# Shaping a minibinder against a DUF3039 domain protein

How can a helical binder cover a surface that is partly oily and partly charged? The site on this target, a DUF3039 domain-containing protein from Streptacidiphilus, mixes tryptophans and valines with glutamates and exposed backbone. Burying nonpolar groups can pay, but polar groups stripped of water need new partners.

Target sequence: MSGYELRAQHEAADPVGRETTRWHVLRQGAFVAMCGYRIDPVADTRPIADVHAIAPECRCLQCWQWWDAVEEVWAEGSPREPEP

Starting binder, 94 residues: NPELERRLRAAKMRLALKMMIEFRERLIEAPHSEMHRMLEELYRQIEGLIPEEIRRALRELIEKSRKMSSQEIINAFKRIFFRLFRAWRRLRRQ

Computed backbone of the complex, before any changes:
């Protein structure tokens, strides 16, 4: 689990200028997320331990698809529940 | 012992999945000109760990990769990875 981190992408949600945050999963120090997005070098960072605390609507779906698989593959002893 | 054989197959597939995760992180940063060679090297490392279905899919990707964009290669690799991942999950759920 160590060696990964969460990085923010701030997006406008619509023309009225609302800012939204999309969180991505990356290897620590990398500038390309698991989904292929190139992260801004100054983007906000959170530890990977926060992965389950990110609101579902703020998650990059491709990053979380990859992360769920990574987490299950690296875990030993038990399979994880199937995804919905 | 059939149980030990099943567990060995699952362990091999898990090792291949770990290698594919680490490989994918190099693949997405690689120049297109290197991707064919990188895929061949990965295949050589994992061909003995994965089912025939997955071997065929990887060989097809390698053969087609010279006519594919970087993004198409990455997307195809992702599909193959998740096929193996699901097969591994099913095998473990015995």
């Amino acid at each position: 689990m160590s060696g990964y981190e969460l990085r923010a992408q701030h997006e406008a949600a619509d023309p009225v200028g609302r800012e939204t945050t999309r969180w991505h999963v990356l290897r620590q120090g990398a500038f390309v997320a698991m989904c292929g997005y190139r992260i801004d070098p100054v983007a906000d960072t959170r530890p990977i331990a926060d992965v389950h605390a990110i609101a579902p609507e703020c998650r990059c779906l491709q990053c979380w698809q990859w992360w769920d698989a990574v987490e299950e593959v690296w875990a030993e002893g038990s399979p994880r529940e199937p995804e919905p | 012992n059939p149980e030990l054989e099943r567990r060995l197959r699952a362990a091999k597939m898990r090792l291949a999945l770990k290698m594919m995760i680490e490989f994918r992180e190099r693949l997405i940063e690689a120049p297109h000109s290197e991707m064919h060679r990188m895929l061949e090297e990965l295949y050589r490392q994992i061909e003995g760990l994965i089912p025939e279905e997955i071997r065929r899919a990887l060989r097809e990707l390698i053969e087609k990769s010279r006519k594919m964009s970087s993004q198409e290669i990455i997307n195809a690799f992702k599909r193959i990875f998740f096929r193996l991942f699901r097969a591994w999950r099913r095998l473990r759920r015995q």

All structures and binding effects here come from computation, with no measurement behind them. The binder meets the target through its helices 1 and 4. Each trial changes the binder and is compared with the reference, the best design so far.

## Trial 1: F82L and R93Q

Binder Phe82 rests on target Gln65, Trp66 and Ala69, while Arg93 has no steady contact. Do these changes help, hurt or leave predicted binding alone?

They hurt. Leu82 reaches only Gln65, and Gln93 stays unengaged. The smaller leucine probably cannot cover the patch that the ring spans.

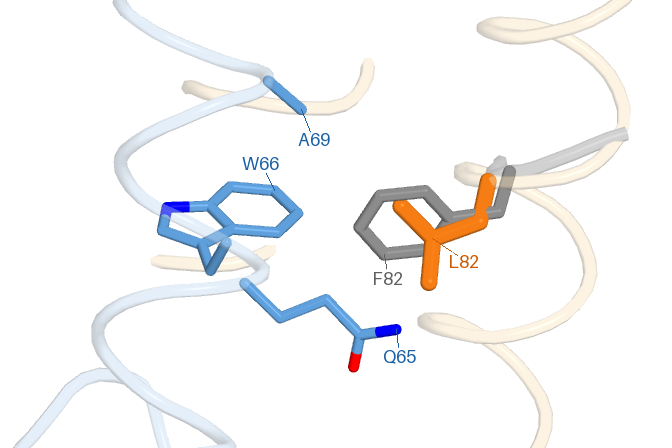
F82L beside target Gln65, Trp66 and Ala69, with the old side chain gray, the new one orange and target residues blue. In every panel, a dashed line is a polar contact in that particular model; the discussion ignores those that don't recur across predictions.

## Trial 2: F82M, R89Q and R92L

Besides Phe82, this trial alters binder Arg89, salt-bridged to target Glu72, and Arg92, which lies along target residues 77 to 79 and hydrogen-bonds to the Gly77 backbone. Is the variant predicted to strengthen or weaken binding?

It is predicted to weaken it. Met82 misses Trp66, Gln89 keeps only a hydrogen bond to Glu72, and Leu92 grazes Gly77. Contacts gained elsewhere apparently cannot repay these losses.

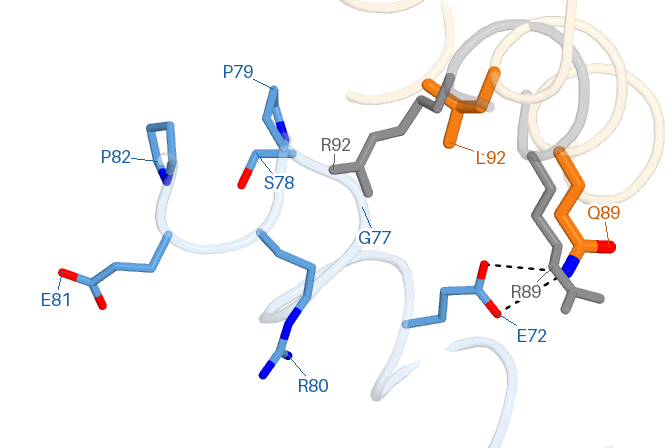
R92L and R89Q with target Glu72 and the stretch from Gly77 to Pro82.

## Trial 3: E22R and N75D

Binder Glu22 brushes target Trp74, and Asn75 has no steady partner. Are these changes likely to harm binding?

No, they are likely beneficial, and the variant becomes the reference. Neither new residue makes a steady contact, though binder Lys18 now reaches target Val73 and Ile21 reaches Trp74. Any effect on packing seems indirect.

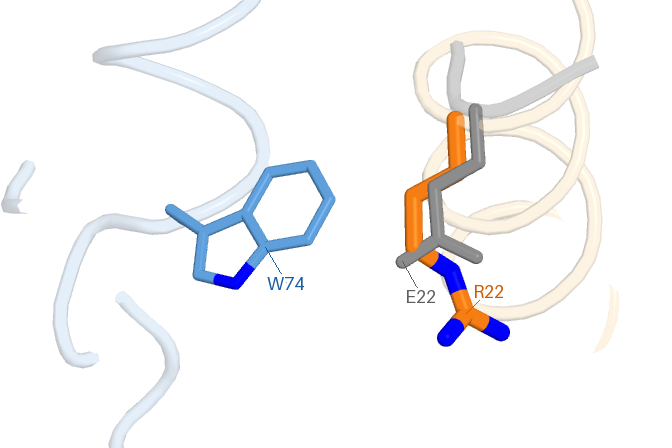
E22R next to target Trp74.

## Trial 4: K18Y and R89W

Binder Lys18 lies against target Val73 and Trp74, and Arg89 pairs with Glu72. Should two aromatic replacements help, hurt or be neutral?

They are predicted to hurt. Tyr18 retains only Trp74, and Trp89 hardly meets Glu72. The added bulk brings little packing, and removing two positive charges probably suits this acidic region poorly.

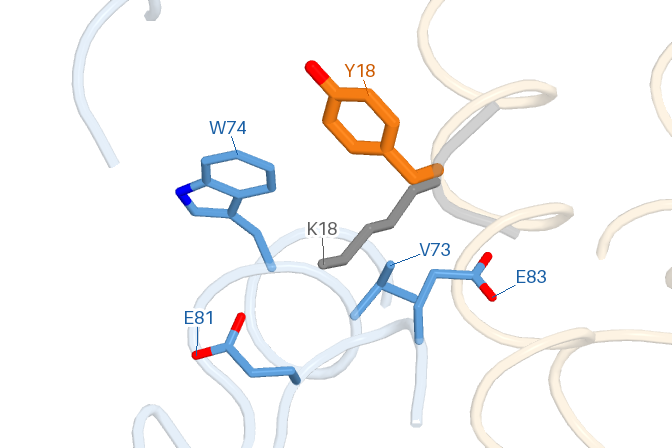
K18Y with target Val73, Trp74, Glu81 and Glu83.

## Trial 5: E25L, K78L and F81L

Binder Glu25 hydrogen-bonds to target Tyr4 and salt-bridges to Arg27. Binder Lys78 hydrogen-bonds to Gln62 and Gln65 and touches Trp66, while Phe81 covers Trp66 and Ala69. Will three leucines strengthen or weaken predicted binding?

They weaken it. Leu25 packs against Arg27, Met34 and Trp66 but cannot make the polar bonds. Leu78 makes only glancing contact, and Leu81 nothing steady. Any of these losses could be responsible.

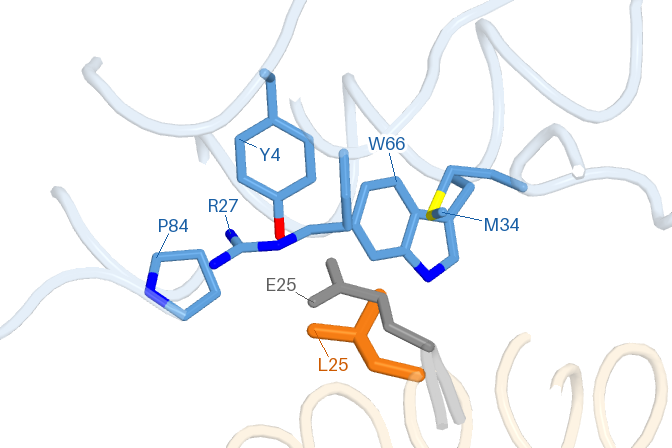
E25L among target Tyr4, Arg27, Met34 and Trp66.

## Trial 6: I28V and F85I

Binder Ile28 touches target Val32, and Phe85 spans Ala69, Glu72 and Val73. Is this pair likely to be harmful?

Yes, harm is predicted. Val28 loses steady contact, and Ile85 holds only Ala69. Both replacements are nonpolar, so the problem is probably reach, although the trial cannot divide the blame.

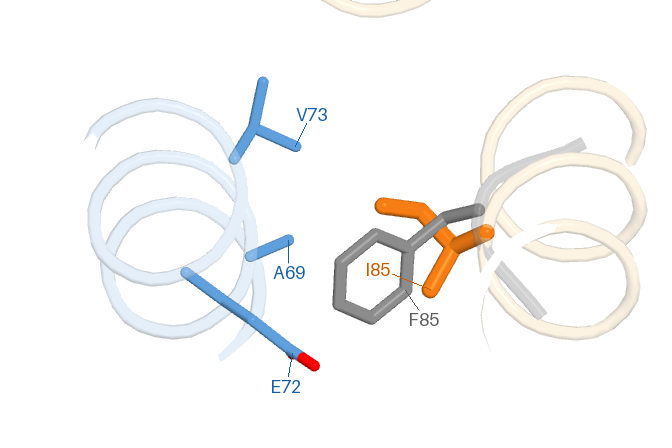
F85I facing target Ala69, Glu72 and Val73.

## Trial 7: R14F and L17I

Binder Arg14 hydrogen-bonds to the backbone of target Val73 and Ala75, and Leu17 sits against Val73. How do the changes rate: helpful, harmful or neutral?

The prediction rates them harmful. Phe14 lies on Val73, Glu76 and Gly77 but has no hydrogen-bond donor in its side chain. Ile17 scarcely reaches Val73, perhaps because it branches closer to the backbone than leucine does.

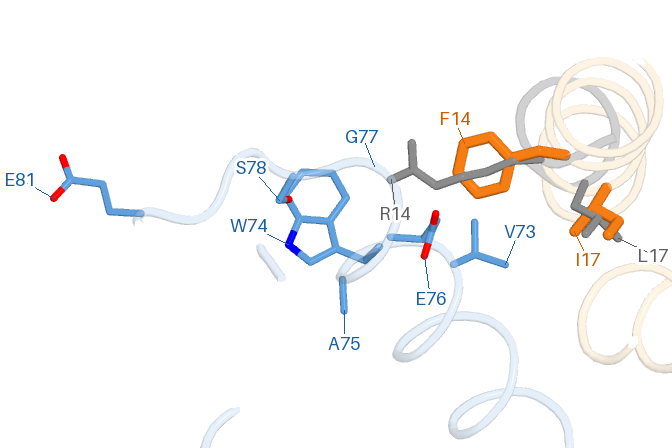
R14F and L17I near target Val73, Ala75, Glu76 and Gly77.

## Trial 8: I21N, F81A and F85L

Binder Ile21 contacts target Val70, Val73 and Trp74. Phe81 and Phe85 line the same target helix, from Trp66 to Val73. Is binding expected to strengthen or weaken?

It is expected to weaken greatly, and the binder can no longer be placed reliably. Shrinking both rings while making position 21 polar probably dismantles the nonpolar center of the interface.

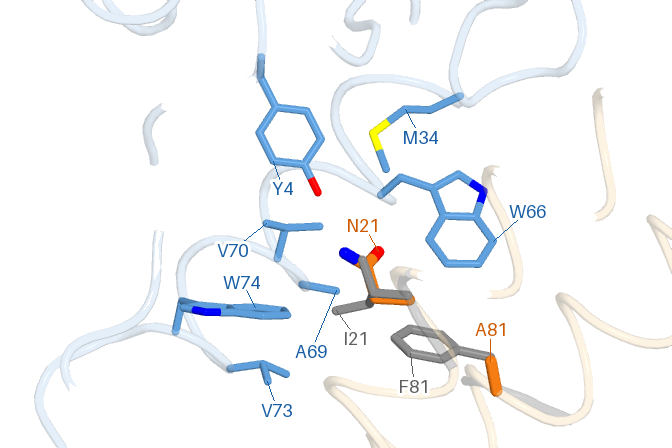
I21N and F81A, laid onto the earlier design's pose, with target Trp66, Ala69, Val70, Val73 and Trp74.

## Trial 9: I28L and E29D

Binder Ile28 and Glu29 both lean on target Val32. Are these changes likely to do harm?

No, they are likely neutral, and the reference stays. Leu28 keeps the contact, while the shorter Asp29 only skims Val32. This edge of the site seems to tolerate modest differences in shape.

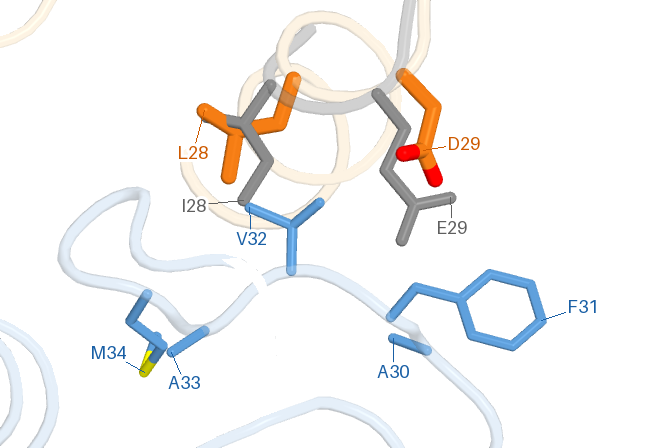
I28L and E29D beside the target loop from Ala30 to Met34.

## Trial 10: L17V and F81N

Binder Leu17 meets target Val73, and Phe81 meets Trp66 and Ala69. Does the pair help, hurt or make no difference to predicted binding?

It hurts badly, leaving no trustworthy bound arrangement to inspect. Valine is shorter than leucine and asparagine is small and polar, so both binder helices plausibly lose nonpolar contact at once.

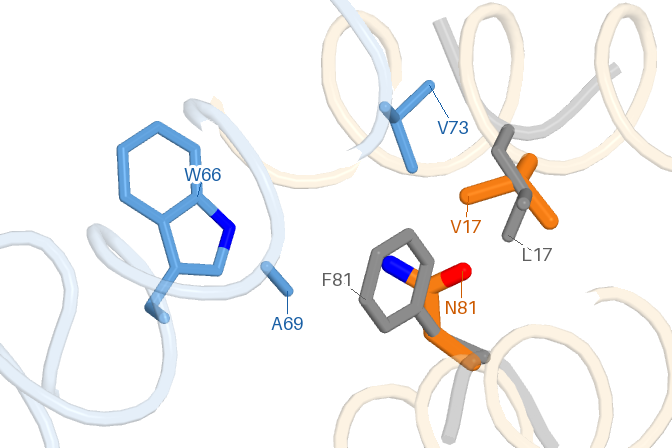
F81N and L17V with target Trp66, Ala69 and Val73.

## Trial 11: K18R, E29F and F85N

Binder Lys18 touches target Val73 and Trp74, Glu29 touches Val32, and Phe85 covers Ala69, Glu72 and Val73. Is the variant predicted to bind more strongly or more weakly?

Much more weakly, according to the prediction. Arg18 adds a hydrogen bond to the Val73 backbone and Phe29 adds contact with Ala30, but Asn85 barely reaches the ring's former partners. That loss is the likeliest cause, though it is not tested alone.

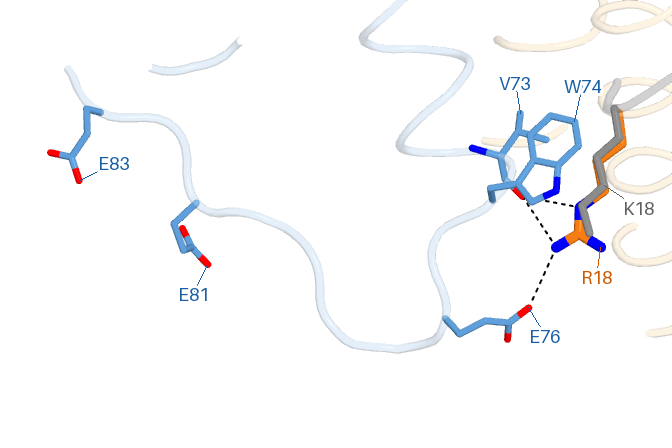
K18R with target Val73, Trp74, Glu76, Glu81 and Glu83.

## Trial 12: R89H and R92N

In the reference, binder Arg89 and Arg92 both form salt bridges with target Glu72. Is replacing them likely to be harmful?

Yes, it likely is. His89 offers Glu72 a hydrogen bond, and Asn92 has no steady partner. As in trials 2 and 4, the result suggests that this glutamate prefers a long, positively charged neighbor.

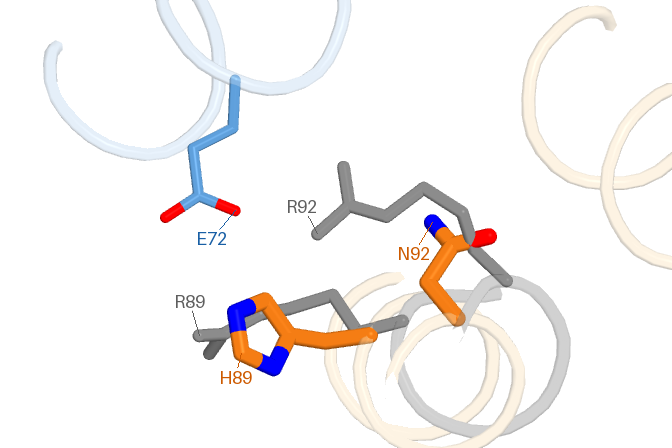
R92N and R89H around target Glu72.

## Trial 13: R24Q and E29Q

Binder Arg24 hydrogen-bonds to the backbone of target Met34 and touches Trp66, while Glu29 rests on Val32. Would two glutamines help, hurt or be neutral?

They are predicted to help, making this the new reference. Both preserve the old contacts, and binder Glu25 and Ile28 now also meet Met34. Uncharged side chains may be easier to bury against this largely nonpolar loop.

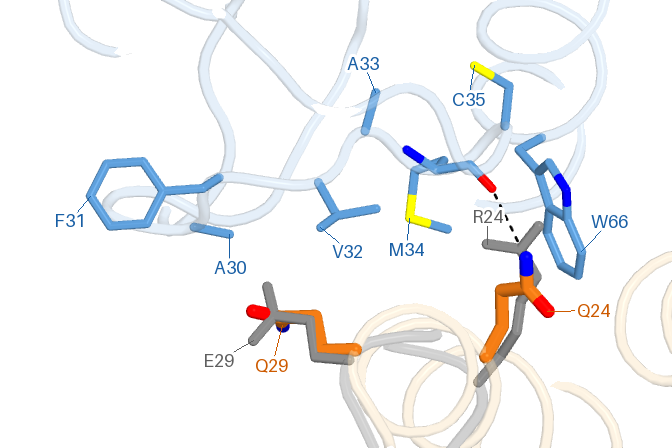
R24Q and E29Q with target Val32, Met34 and Trp66.

## Trial 14: I28V, E47R and K78S

Binder Ile28 touches target Val32 and Met34, and Glu47, in helix 2, has no steady contact. Binder Lys78 hydrogen-bonds to Gln62 and Gln65 and lies on Trp66. Do the changes strengthen or weaken predicted binding?

They strengthen it, and all are carried forward. Val28 meets Val32 and Gly36, Ser78 hydrogen-bonds to Trp66, and Arg47 remains unengaged. Binder Ile21 gains contact with Trp66, and Gln71 bonds to the target's Cys35 backbone. Smaller side chains may allow closer seating, but I28V also appears in the weaker variant of trial 6, so it cannot be credited alone.

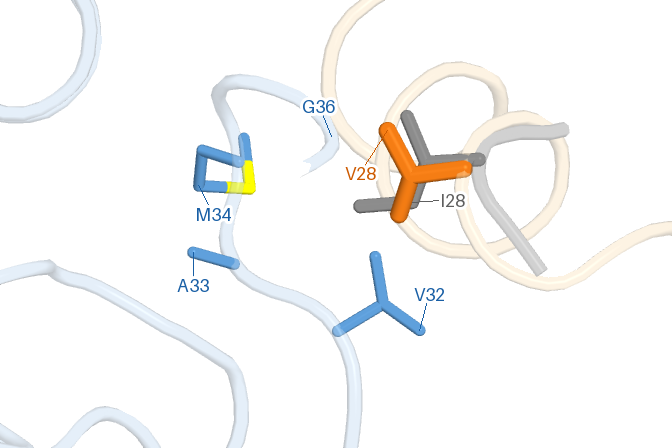
I28V beside target Val32, Ala33, Met34 and Gly36.

## Trial 15: Q24L and D75E

Binder Gln24 lies against target Met34 and Trp66 and hydrogen-bonds to the Met34 backbone. Binder Asp75 brushes Cys35 and Gln62. Are these changes likely to harm binding?

Yes, they probably do. Leu24 keeps the packing but loses the hydrogen bond, and Glu75 merely grazes Gln62. The backbone bond, which arginine and glutamine both supply, seems worth keeping.

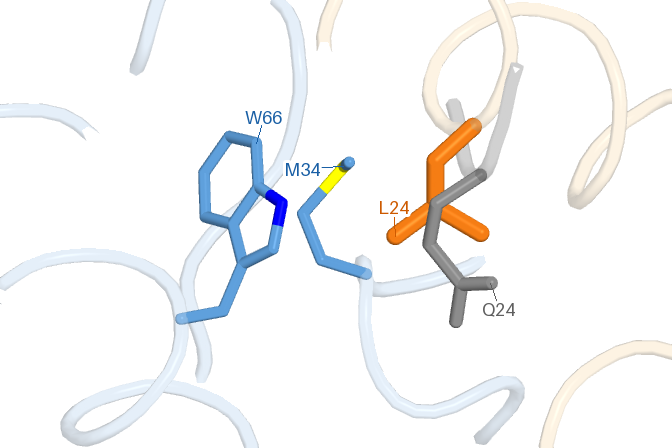
Q24L against target Met34 and Trp66.

## Trial 16: E25Y and F82E

Binder Glu25 bonds to target Tyr4 and Arg27 and touches Met34, while Phe82 covers Gln65, Trp66 and Ala69. Is the predicted effect helpful, harmful or neutral?

It is harmful. Tyr25 only leans on Arg27, Glu82 hardly touches Gln65, and binder Arg22 loses contacts it has by now made with Tyr4 and Trp74. The variant forfeits both a salt bridge and aromatic packing, and either could matter.

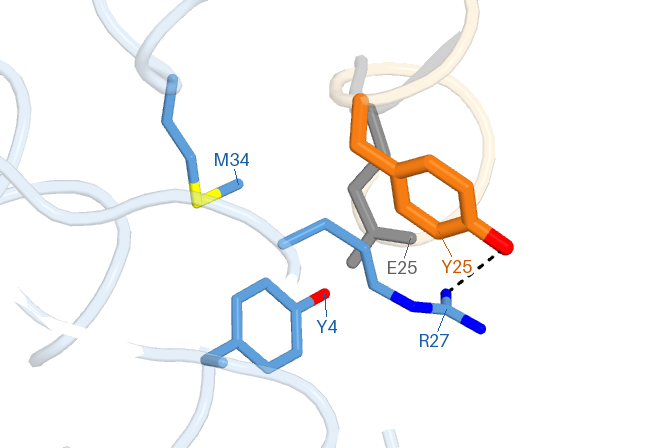
E25Y with target Tyr4, Arg27 and Met34.

## Trial 17: L17D and I21V

Binder Leu17 rests on target Val73, and Ile21 sits among Trp66, Val70, Val73 and Trp74. Is this variant predicted to strengthen or weaken binding?

It is predicted to weaken it severely, with no dependable placement on the target. Burying aspartate against a valine should be costly, and Val21 may underfill the space between the tryptophans.

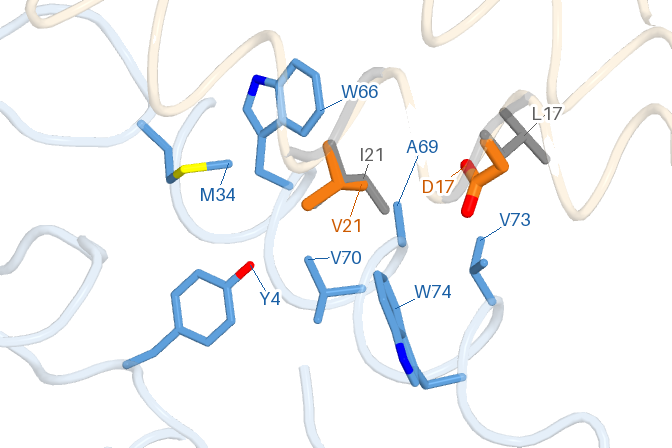
I21V and L17D, laid onto the earlier design's pose, with target Trp66, Val70, Val73 and Trp74.

## Trial 18: R14L and F81T

Binder Arg14 hydrogen-bonds to the target's Val73 backbone, touches Glu76 and salt-bridges to target Glu81. Binder Phe81 covers Trp66 and Ala69. Is the pair likely to be harmful?

Yes, predicted binding falls. Leu14 packs against Val73 and Glu76 without the polar bonds, and Thr81 makes no steady contact. Every smaller residue tried at binder position 81 accompanies a decline, suggesting that the ring is needed.

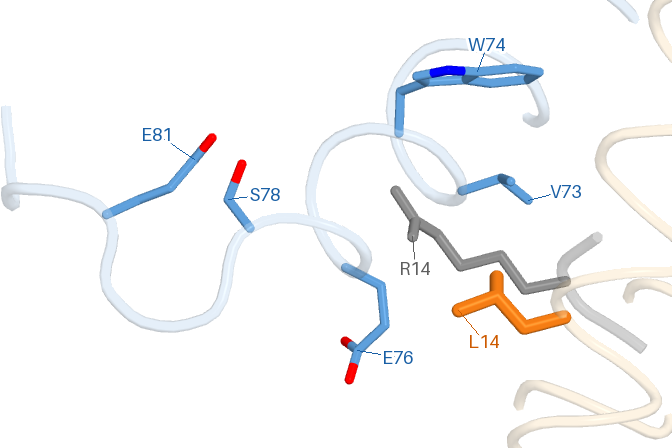
R14L near target Val73, Glu76 and Glu81.

## What this target wants from a binder

The best design comes from trial 14 and carries E22R, R24Q, I28V, E29Q, E47R, N75D and K78S. It is predicted to bind far better than the start, with a confidently modelled interface.

Final sequence: NPELERRLRAAKMRLALKMMIRFQERLVQAPHSEMHRMLEELYRQIRGLIPEEIRRALRELIEKSRKMSSQEIIDAFSRIFFRLFRAWRRLRRQ

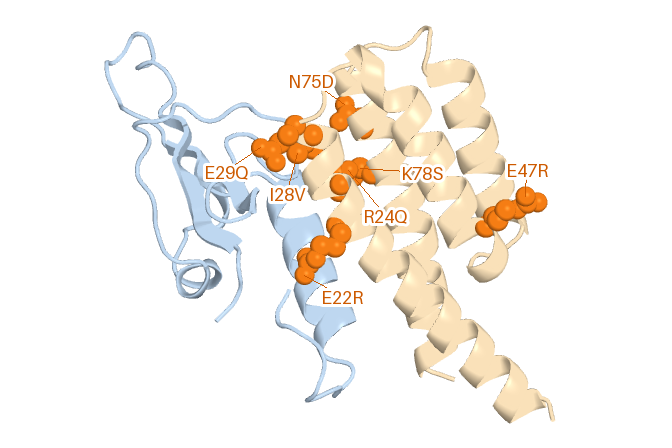
The final complex, with the target pale blue, the binder pale orange and side chains that differ from the start as orange spheres.

Because changes come in groups, each positional preference is an inference. The predictions favor a nonpolar center of binder Leu17, Ile21, Phe81, Phe82 and Phe85, covering the target helix from Trp66 to Trp74. Binder Trp88 extends this surface but is never varied.

Around that center they favor matched polar groups: binder Arg14 for the target's Val73 backbone and Glu81, Arg89 and Arg92 for Glu72 and its acidic surroundings, Glu25 for Tyr4 and Arg27, and a hydrogen-bond donor such as Gln24 for the Met34 backbone. Binder positions 28 and 29 tolerate some variety, and a small polar residue at 78 fits beside target Trp66.

The predictions argue against trading these polar bonds for nonpolar bulk, and most strongly against putting smaller or polar residues at binder positions 17, 21, 81 and 85.